# Mutating a minibinder against a DegV family protein

The target is a DegV family protein from an Anaerolineae bacterium, possibly a single domain of it.

Target sequence: MKAITKALDDLMPRTFVTAGLDTLEFLRRSGRMNVFLAGIGSLLQLKPILTIKQGLPGSEKVRTSKKANERLIKMLKDNLPIERFAMLHTNVAEKAEAFRIQVMDFLPKHKVFSMDITPVIGAHIGPGAVGYALVSERTIQ

Starting minibinder: DYYFASALSYYVLLKLTGDNKERVKAVLAAVKEEEERAKDDEDYREMFREIREEAERELKKLD

Every structure and outcome here is computed, so the rankings reflect predicted binding and not measurements.

## Round 1: Ser9 to Asn, Glu46 to Asp

With asparagine in place of Ser9 and aspartate in place of Glu46, the binder ranks about the same. Ser9, in the first helix, rests against the target's Met12, which asparagine only grazes. In the third helix, the shorter aspartate loses glutamate's contact with the target's Val120. Neither contact seems crucial, and the starting design remains the current lead.

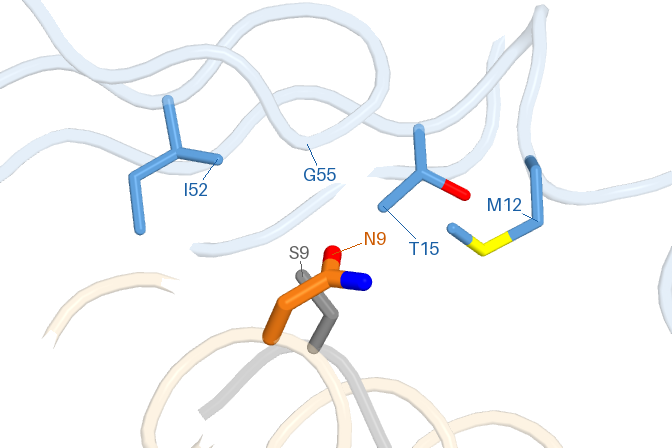
Asparagine in place of Ser9 near target Met12, Thr15, Ile52 and Gly55, with the old side chain gray, the new one orange and target residues blue. Each close-up shows one of several predicted models, with close polar atoms joined by dashes; the description keeps to bonds found in a majority of the models.

## Round 2: Leu13 to Asp, Val27 to Leu

Aspartate in place of Leu13 and leucine in place of Val27 make the design rank worse, and the prediction cannot place it reliably. Leu13 lies against the target's Leu11, Met12 and Thr15, while Val27 hardly reaches the target. Putting a charge on that largely greasy patch is the likelier problem. Both mutations are dropped.

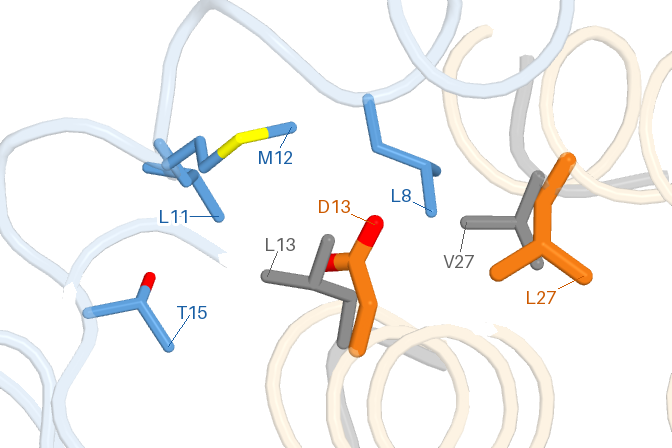
Aspartate in place of Leu13 and leucine in place of Val27, with target Leu8, Leu11, Met12 and Thr15.

## Round 3: Val12 to Phe, Arg23 to Leu

Phenylalanine in place of Val12, with leucine in place of Arg23, leaves the ranking essentially level. The ring keeps valine's contacts with the target's Val17 and Ala133 and adds Leu88 and Met115. Leucine gives up a salt bridge to the target's Asp10 but removes a positive charge near its Arg14 and Arg84. Gains and losses may cancel, and the lead stands.

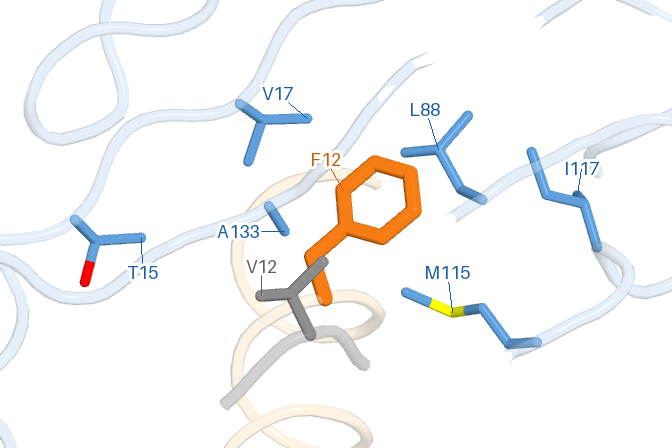
Phenylalanine in place of Val12, with target Val17, Leu88, Met115 and Ala133.

## Round 4: Ala7 to Val, Arg23 to Tyr

The design ranks far better with valine in place of Ala7 and tyrosine in place of Arg23. Valine settles against the target's Ile121, which alanine barely reaches. Tyrosine, in the second helix, covers the target's Ala7 and Leu11 and hydrogen-bonds to its Asp10. That plausibly keeps a polar partner for the aspartate without arginine's repulsion from nearby positive charges. The mutations share the credit, and this becomes the current lead.

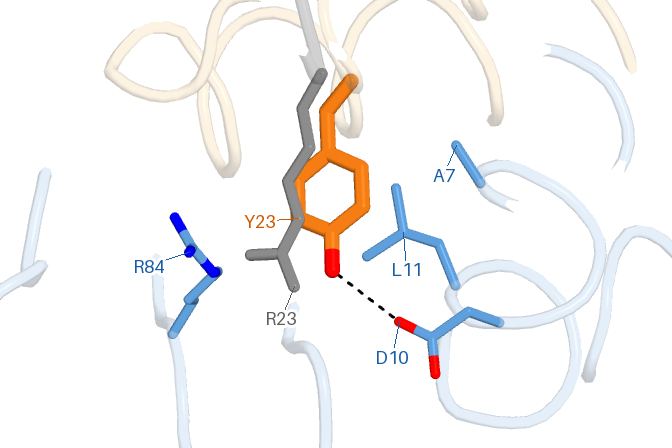
Tyrosine in place of Arg23, with target Ala7, Asp10, Leu11 and Arg84.

## Round 5: Tyr23 to Ile, Glu50 to Gln

Isoleucine in place of Tyr23 and glutamine in place of Glu50 rank worse. Isoleucine still meets the target's Ala7 and Leu11 but has no hydroxyl to offer Asp10. Glutamine stays on the target's Val120 while losing glutamate's hydrogen bond to Thr118. Either missing bond could explain the drop, and the lead is unchanged.

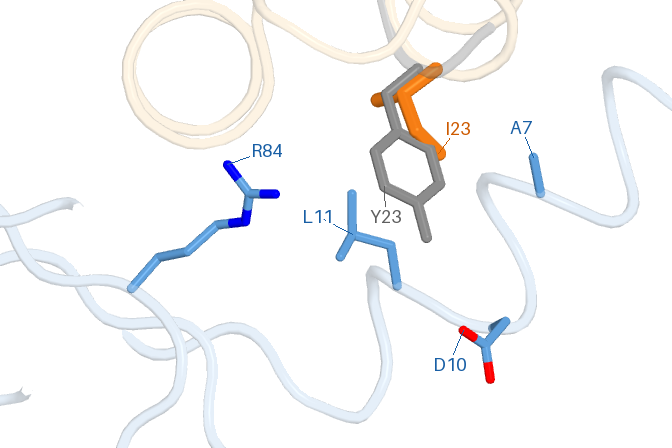
Isoleucine in place of Tyr23, with target Ala7, Asp10, Leu11 and Arg84.

## Round 6: Tyr2 to His, Glu46 to Ala

Histidine in place of Tyr2, together with alanine in place of Glu46, ranks better. Both loosen their own contacts: position 2 with the target's Pro57, and position 46 with its Val120. Elsewhere, the binder's Phe4 and Asp43 pick up the target's Met33 and Arg32, respectively. The contacts don't clearly explain the gain, but both mutations carry forward.

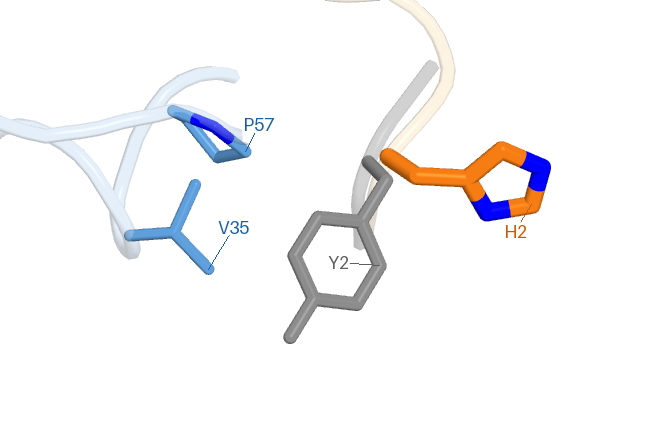
Histidine in place of Tyr2, with target Val35 and Pro57.

## Round 7: Lys15 to Ile, Tyr23 to Met, Glu50 to Asn

With isoleucine in place of Lys15, methionine in place of Tyr23 and asparagine in place of Glu50, the design ranks far worse. Position 15 loses the target's Phe113, methionine forfeits the hydrogen bond to Asp10, and asparagine falls away from Thr118 and Val120. The same hydrogen bonds vanish in round 5, which suggests that at least one matters. Nothing is kept.

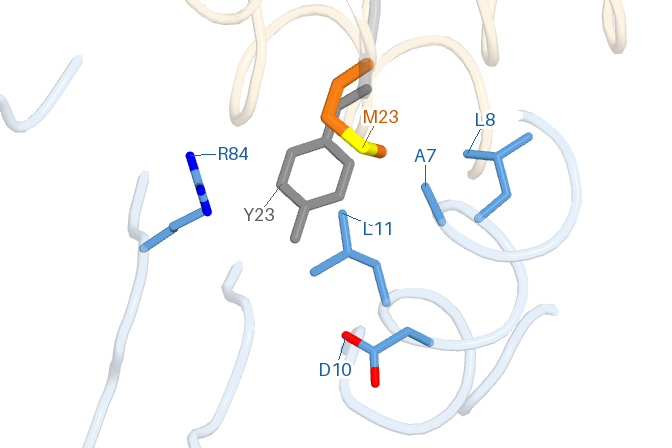
Methionine in place of Tyr23, with target Ala7, Leu8, Asp10 and Leu11.

## Round 8: Asp1 to Tyr, Phe4 to Tyr, Leu16 to Ser

Tyrosine in place of both Asp1 and Phe4, plus serine in place of Leu16, ranks far worse and yields no dependable binding pose. Asp1 is peripheral, but Phe4 sits against the target's Met33, Ile121, His124 and Ile125, where a hydroxyl may be unwelcome. Leu16 covers the target's strands around Phe85, Ala86, Ala133 and Leu134, a job that small, polar serine probably cannot do. The lead holds.

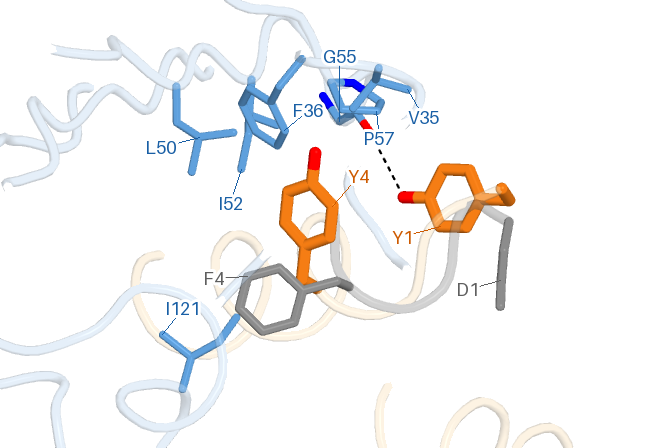
Tyrosines in place of Phe4 and Asp1, with target Val35, Phe36, Ile52, Pro57 and Ile121.

## Round 9: Leu16 to Ile, Ala26 to Ile

The binder ranks far worse with isoleucine in place of both Leu16 and Ala26. Position 16 keeps its contacts and even adds the target's Phe113 and Val135, while position 26 trades the target's Ile4 for Ala7. Nearby, the binder's Lys15 and Thr17 lose contacts. Isoleucine's branch near the backbone, or extra bulk at 26, may unseat the helices. Both are discarded.

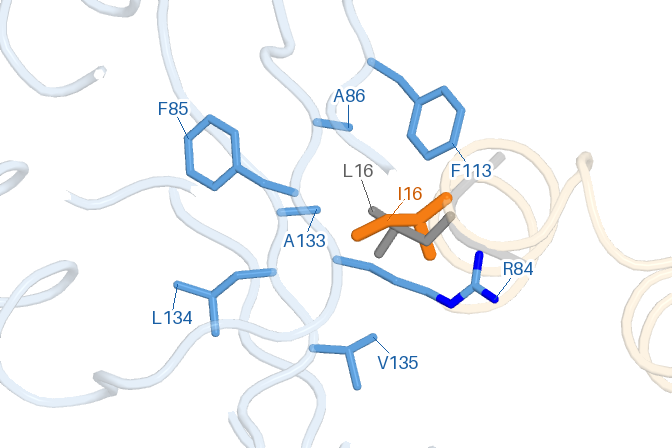
Isoleucine in place of Leu16, with target Arg84, Phe85, Ala86, Phe113, Ala133, Leu134 and Val135.

## Round 10: Leu13 to Arg, Ala29 to Leu

Arginine in place of Leu13 and leucine in place of Ala29 also rank far worse. Arginine only brushes the target's Leu8 and Met12, abandoning leucine's snug fit on Leu11, Met12 and Thr15. Position 29, marginal before, has no lasting contact. As in round 2, charge at 13 looks ill-suited, and the lead stays.

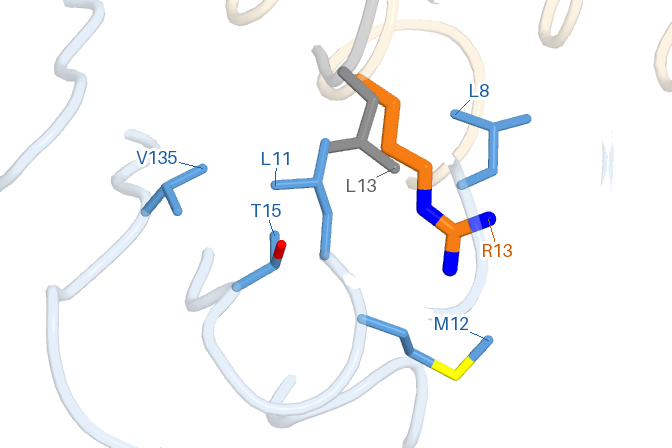
Arginine in place of Leu13, with target Leu8, Leu11, Met12 and Thr15.

## Round 11: Asp1 to Ala, Tyr10 to Pro, Asp41 to Ser

Alanine in place of Asp1, proline in place of Tyr10 and serine in place of Asp41 give a design that ranks worse. Serine removes a loop's salt bridge to the target's Arg32. Proline may distort the first helix, which would fit the binder's Phe4 slipping off the target's Met33, Ile121 and His124. These mutations are set aside.

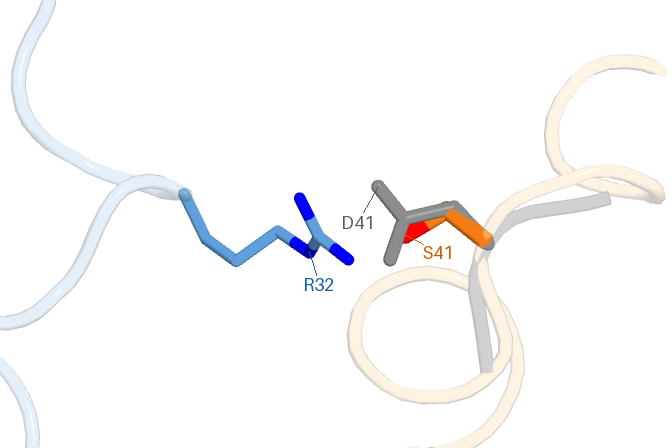
Serine in place of Asp41, with target Arg32.

## Round 12: Phe4 to Met, Ser9 to Thr, Asp19 to Glu

With methionine in place of Phe4, threonine in place of Ser9 and glutamate in place of Asp19, the design ranks better. Threonine firms up a faint contact with the target's Met12, perhaps through its extra methyl group. Yet methionine retains only the target's His124, and glutamate keeps the salt bridge to Arg84 while losing the one to Lys111. This thinner interface doesn't account for the improvement, but the trio becomes the current lead.

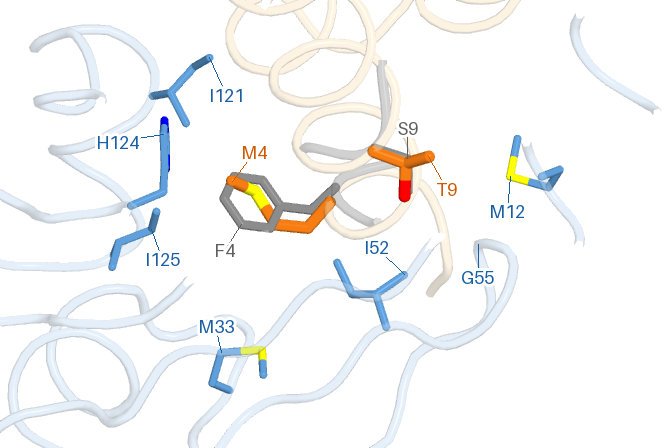
Methionine in place of Phe4 and threonine in place of Ser9, with target Met12, Met33, Ile121, His124 and Ile125.

## Round 13: Ala5 to Pro, Leu16 to Met

Proline in place of Ala5 and methionine in place of Leu16 make little difference to the ranking. Proline keeps the target's Ile52 and Pro57 and adds Val35; it may be easier to accommodate near a helix's start. Methionine preserves leucine's contacts and extends to the target's Phe113 and Val135. A long, flexible hydrophobic chain seems acceptable here, but the lead is retained.

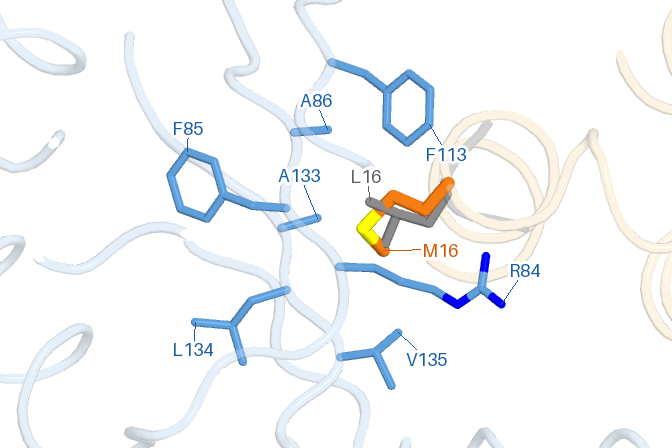
Methionine in place of Leu16, with target Arg84, Phe85, Ala86, Phe113, Ala133, Leu134 and Val135.

## Round 14: Leu8 to Phe, Ala26 to Tyr

The design ranks worse with phenylalanine in place of Leu8 and tyrosine in place of Ala26. Phenylalanine reaches beyond the target's Ile52 to Met33, Phe36, Ile121 and Ile125, and tyrosine adds the target's Ala7 to Ile4 and Leu8. More contact brings no reward, possibly because the rings crowd the interface. Neither is adopted.

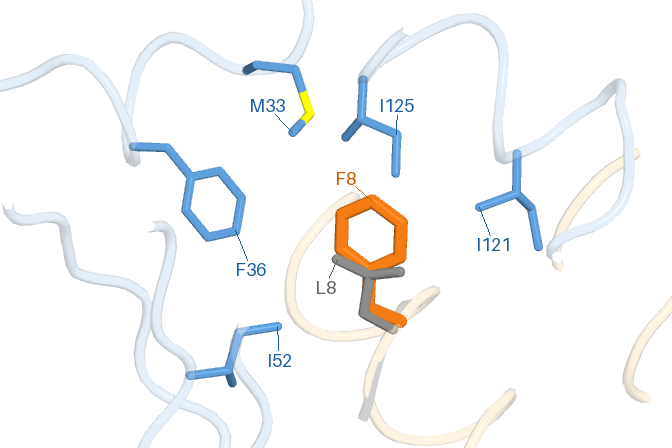
Phenylalanine in place of Leu8, with target Met33, Phe36, Ile52, Ile121 and Ile125.

## Round 15: Tyr11 to Ala, Ile51 to Val

Alanine in place of Tyr11 and valine in place of Ile51 rank on a par with the lead, which stays. Tyr11 spans the target's Met115, Ile117, Thr118 and Ile121 and hydrogen-bonds to the Thr118 backbone; alanine meets only Val120. Position 51 makes no stable contact either way. The binder's Leu8 gains the target's Val17 and Ile117, perhaps compensating, so the tyrosine appears dispensable.

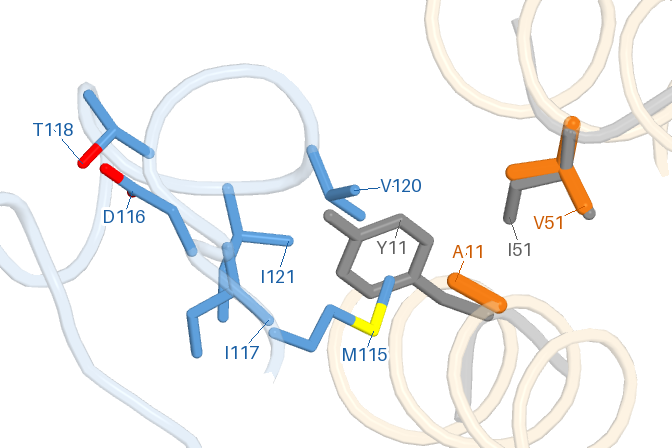
Alanine in place of Tyr11 and valine in place of Ile51, with target Met115, Ile117, Thr118, Val120 and Ile121.

## Round 16: Ala5 to Val, Leu16 to Ala

Valine in place of Ala5, with alanine in place of Leu16, ranks far worse. Valine holds on to the target's Ile52 and Pro57 and adds Phe36. Alanine keeps the backbone hydrogen bond to the target's Arg84 but loses all of leucine's packing. That uncovered hydrophobic surface is the probable cause, and the pair is dropped.

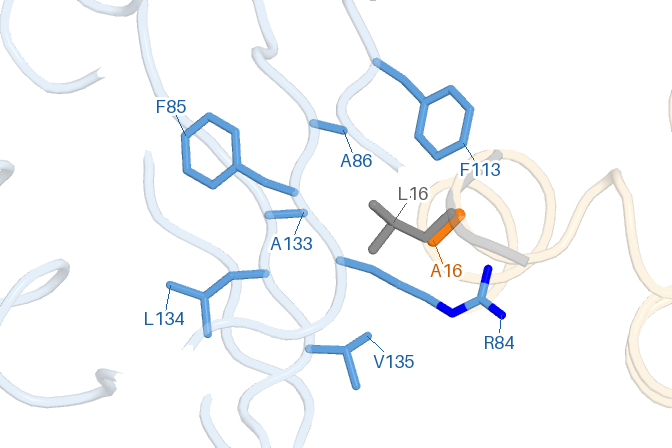
Alanine in place of Leu16, with target Arg84, Phe85, Ala86, Ala133 and Leu134.

## Round 17: His2 to Tyr, Leu13 to Tyr, Asp43 to Thr

With tyrosine in place of both His2 and Leu13, and threonine in place of Asp43, the binder ranks far worse. Position 2 still touches the target's Pro57. Tyr13 adds the target's Leu8 and Met12, hydrogen-bonding to the latter's backbone, but may be too bulky: the binder's Ala5 and Thr9 lose contacts. Threonine reduces a salt bridge with the target's Arg32 to a hydrogen bond. The lead is unchanged.

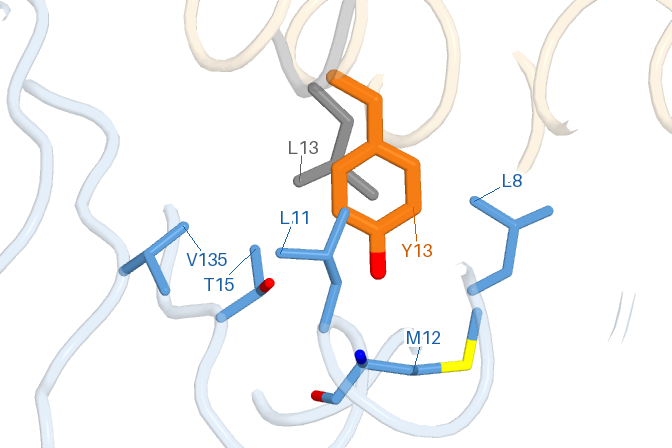
Tyrosine in place of Leu13, with target Leu8, Leu11, Met12 and Thr15.

## Round 18: Ala5 to Pro, Leu8 to Ile, Leu16 to Met

Proline in place of Ala5, isoleucine in place of Leu8 and methionine in place of Leu16 rank about the same. This is round 13 plus isoleucine, which keeps the target's Ile52 and adds Ile121. Proline shifts from the target's Ile52 toward Val35 and Phe36, while methionine packs as in that round. Position 8 evidently tolerates leucine's isomer, though the lead stays.

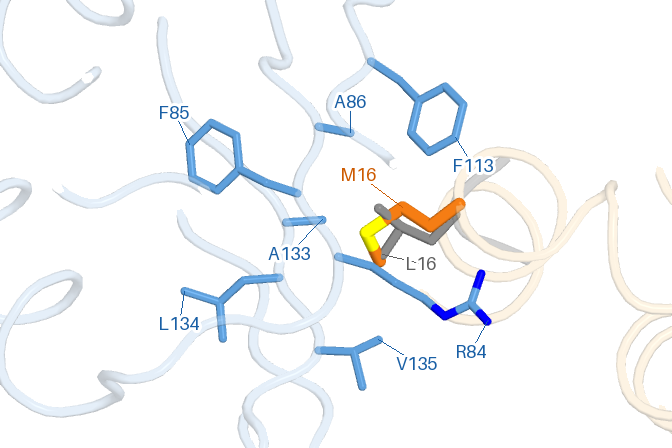
Methionine in place of Leu16, with target Phe85, Ala86, Phe113, Ala133, Leu134 and Val135.

## Round 19: Leu13 to Ile, Asp43 to Glu

Isoleucine in place of Leu13 and glutamate in place of Asp43 rank worse. Isoleucine swaps the target's Leu11 for Met12. Glutamate keeps the Arg32 salt bridge and hydrogen-bonds to the target's His124, but the binder's Met47 loses the target's Ile121, and Glu50 loses Val120. Small changes in shape may shift the helices, and neither mutation is kept.

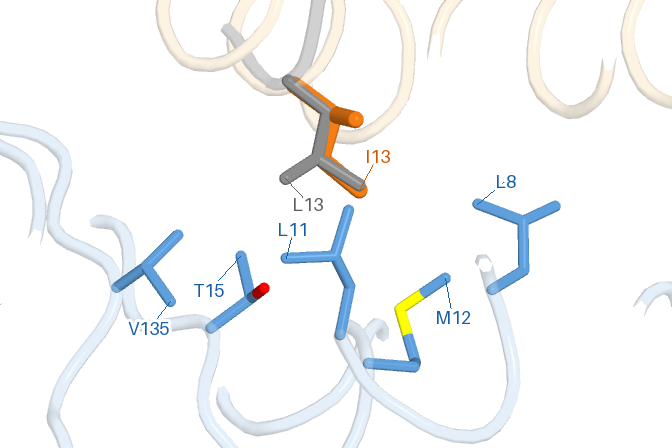
Isoleucine in place of Leu13, with target Leu11, Met12 and Thr15.

## What this target wants from a binder

The best design is the round 12 lead, which ranks far better than the start and has a confidently predicted interface. It carries His2, Met4, Val7, Thr9, Glu19, Tyr23 and Ala46.

Final sequence: DHYMASVLTYYVLLKLTGENKEYVKAVLAAVKEEEERAKDDEDYRAMFREIREEAERELKKLD

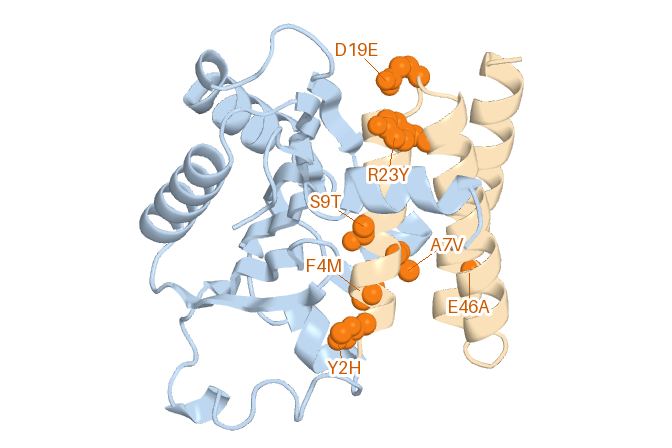
The final complex, with the target pale blue, the binder pale orange and side chains that differ from the start as orange spheres.

The predictions favor a hydrophobic first helix with well-fitted side chains. Position 16 suits leucine or methionine against the target's Phe85, Ala86, Ala133 and Leu134. Position 13 does best as leucine on the target's Leu11 and Thr15, and position 8 takes leucine or isoleucine on its Ile52. The largest gain pairs Val7, on the target's Ile121, with Tyr23, which combines packing with a hydrogen bond to the target's Asp10.

Around that core, the favored designs keep acidic side chains: Glu19 facing the target's Arg84, Asp41 and Asp43 facing its Arg32, and Glu50 bonded to its Thr118. Binder positions 11 and 12 appear more forgiving.

The predictions disfavor charge or an aromatic ring at 13, small side chains or isoleucine at 16, extra bulk at 26, and proline in the middle of the first helix. These are inferences, since every round changes several residues together. Throughout, a longer list of contacts is a poor guide to stronger predicted binding.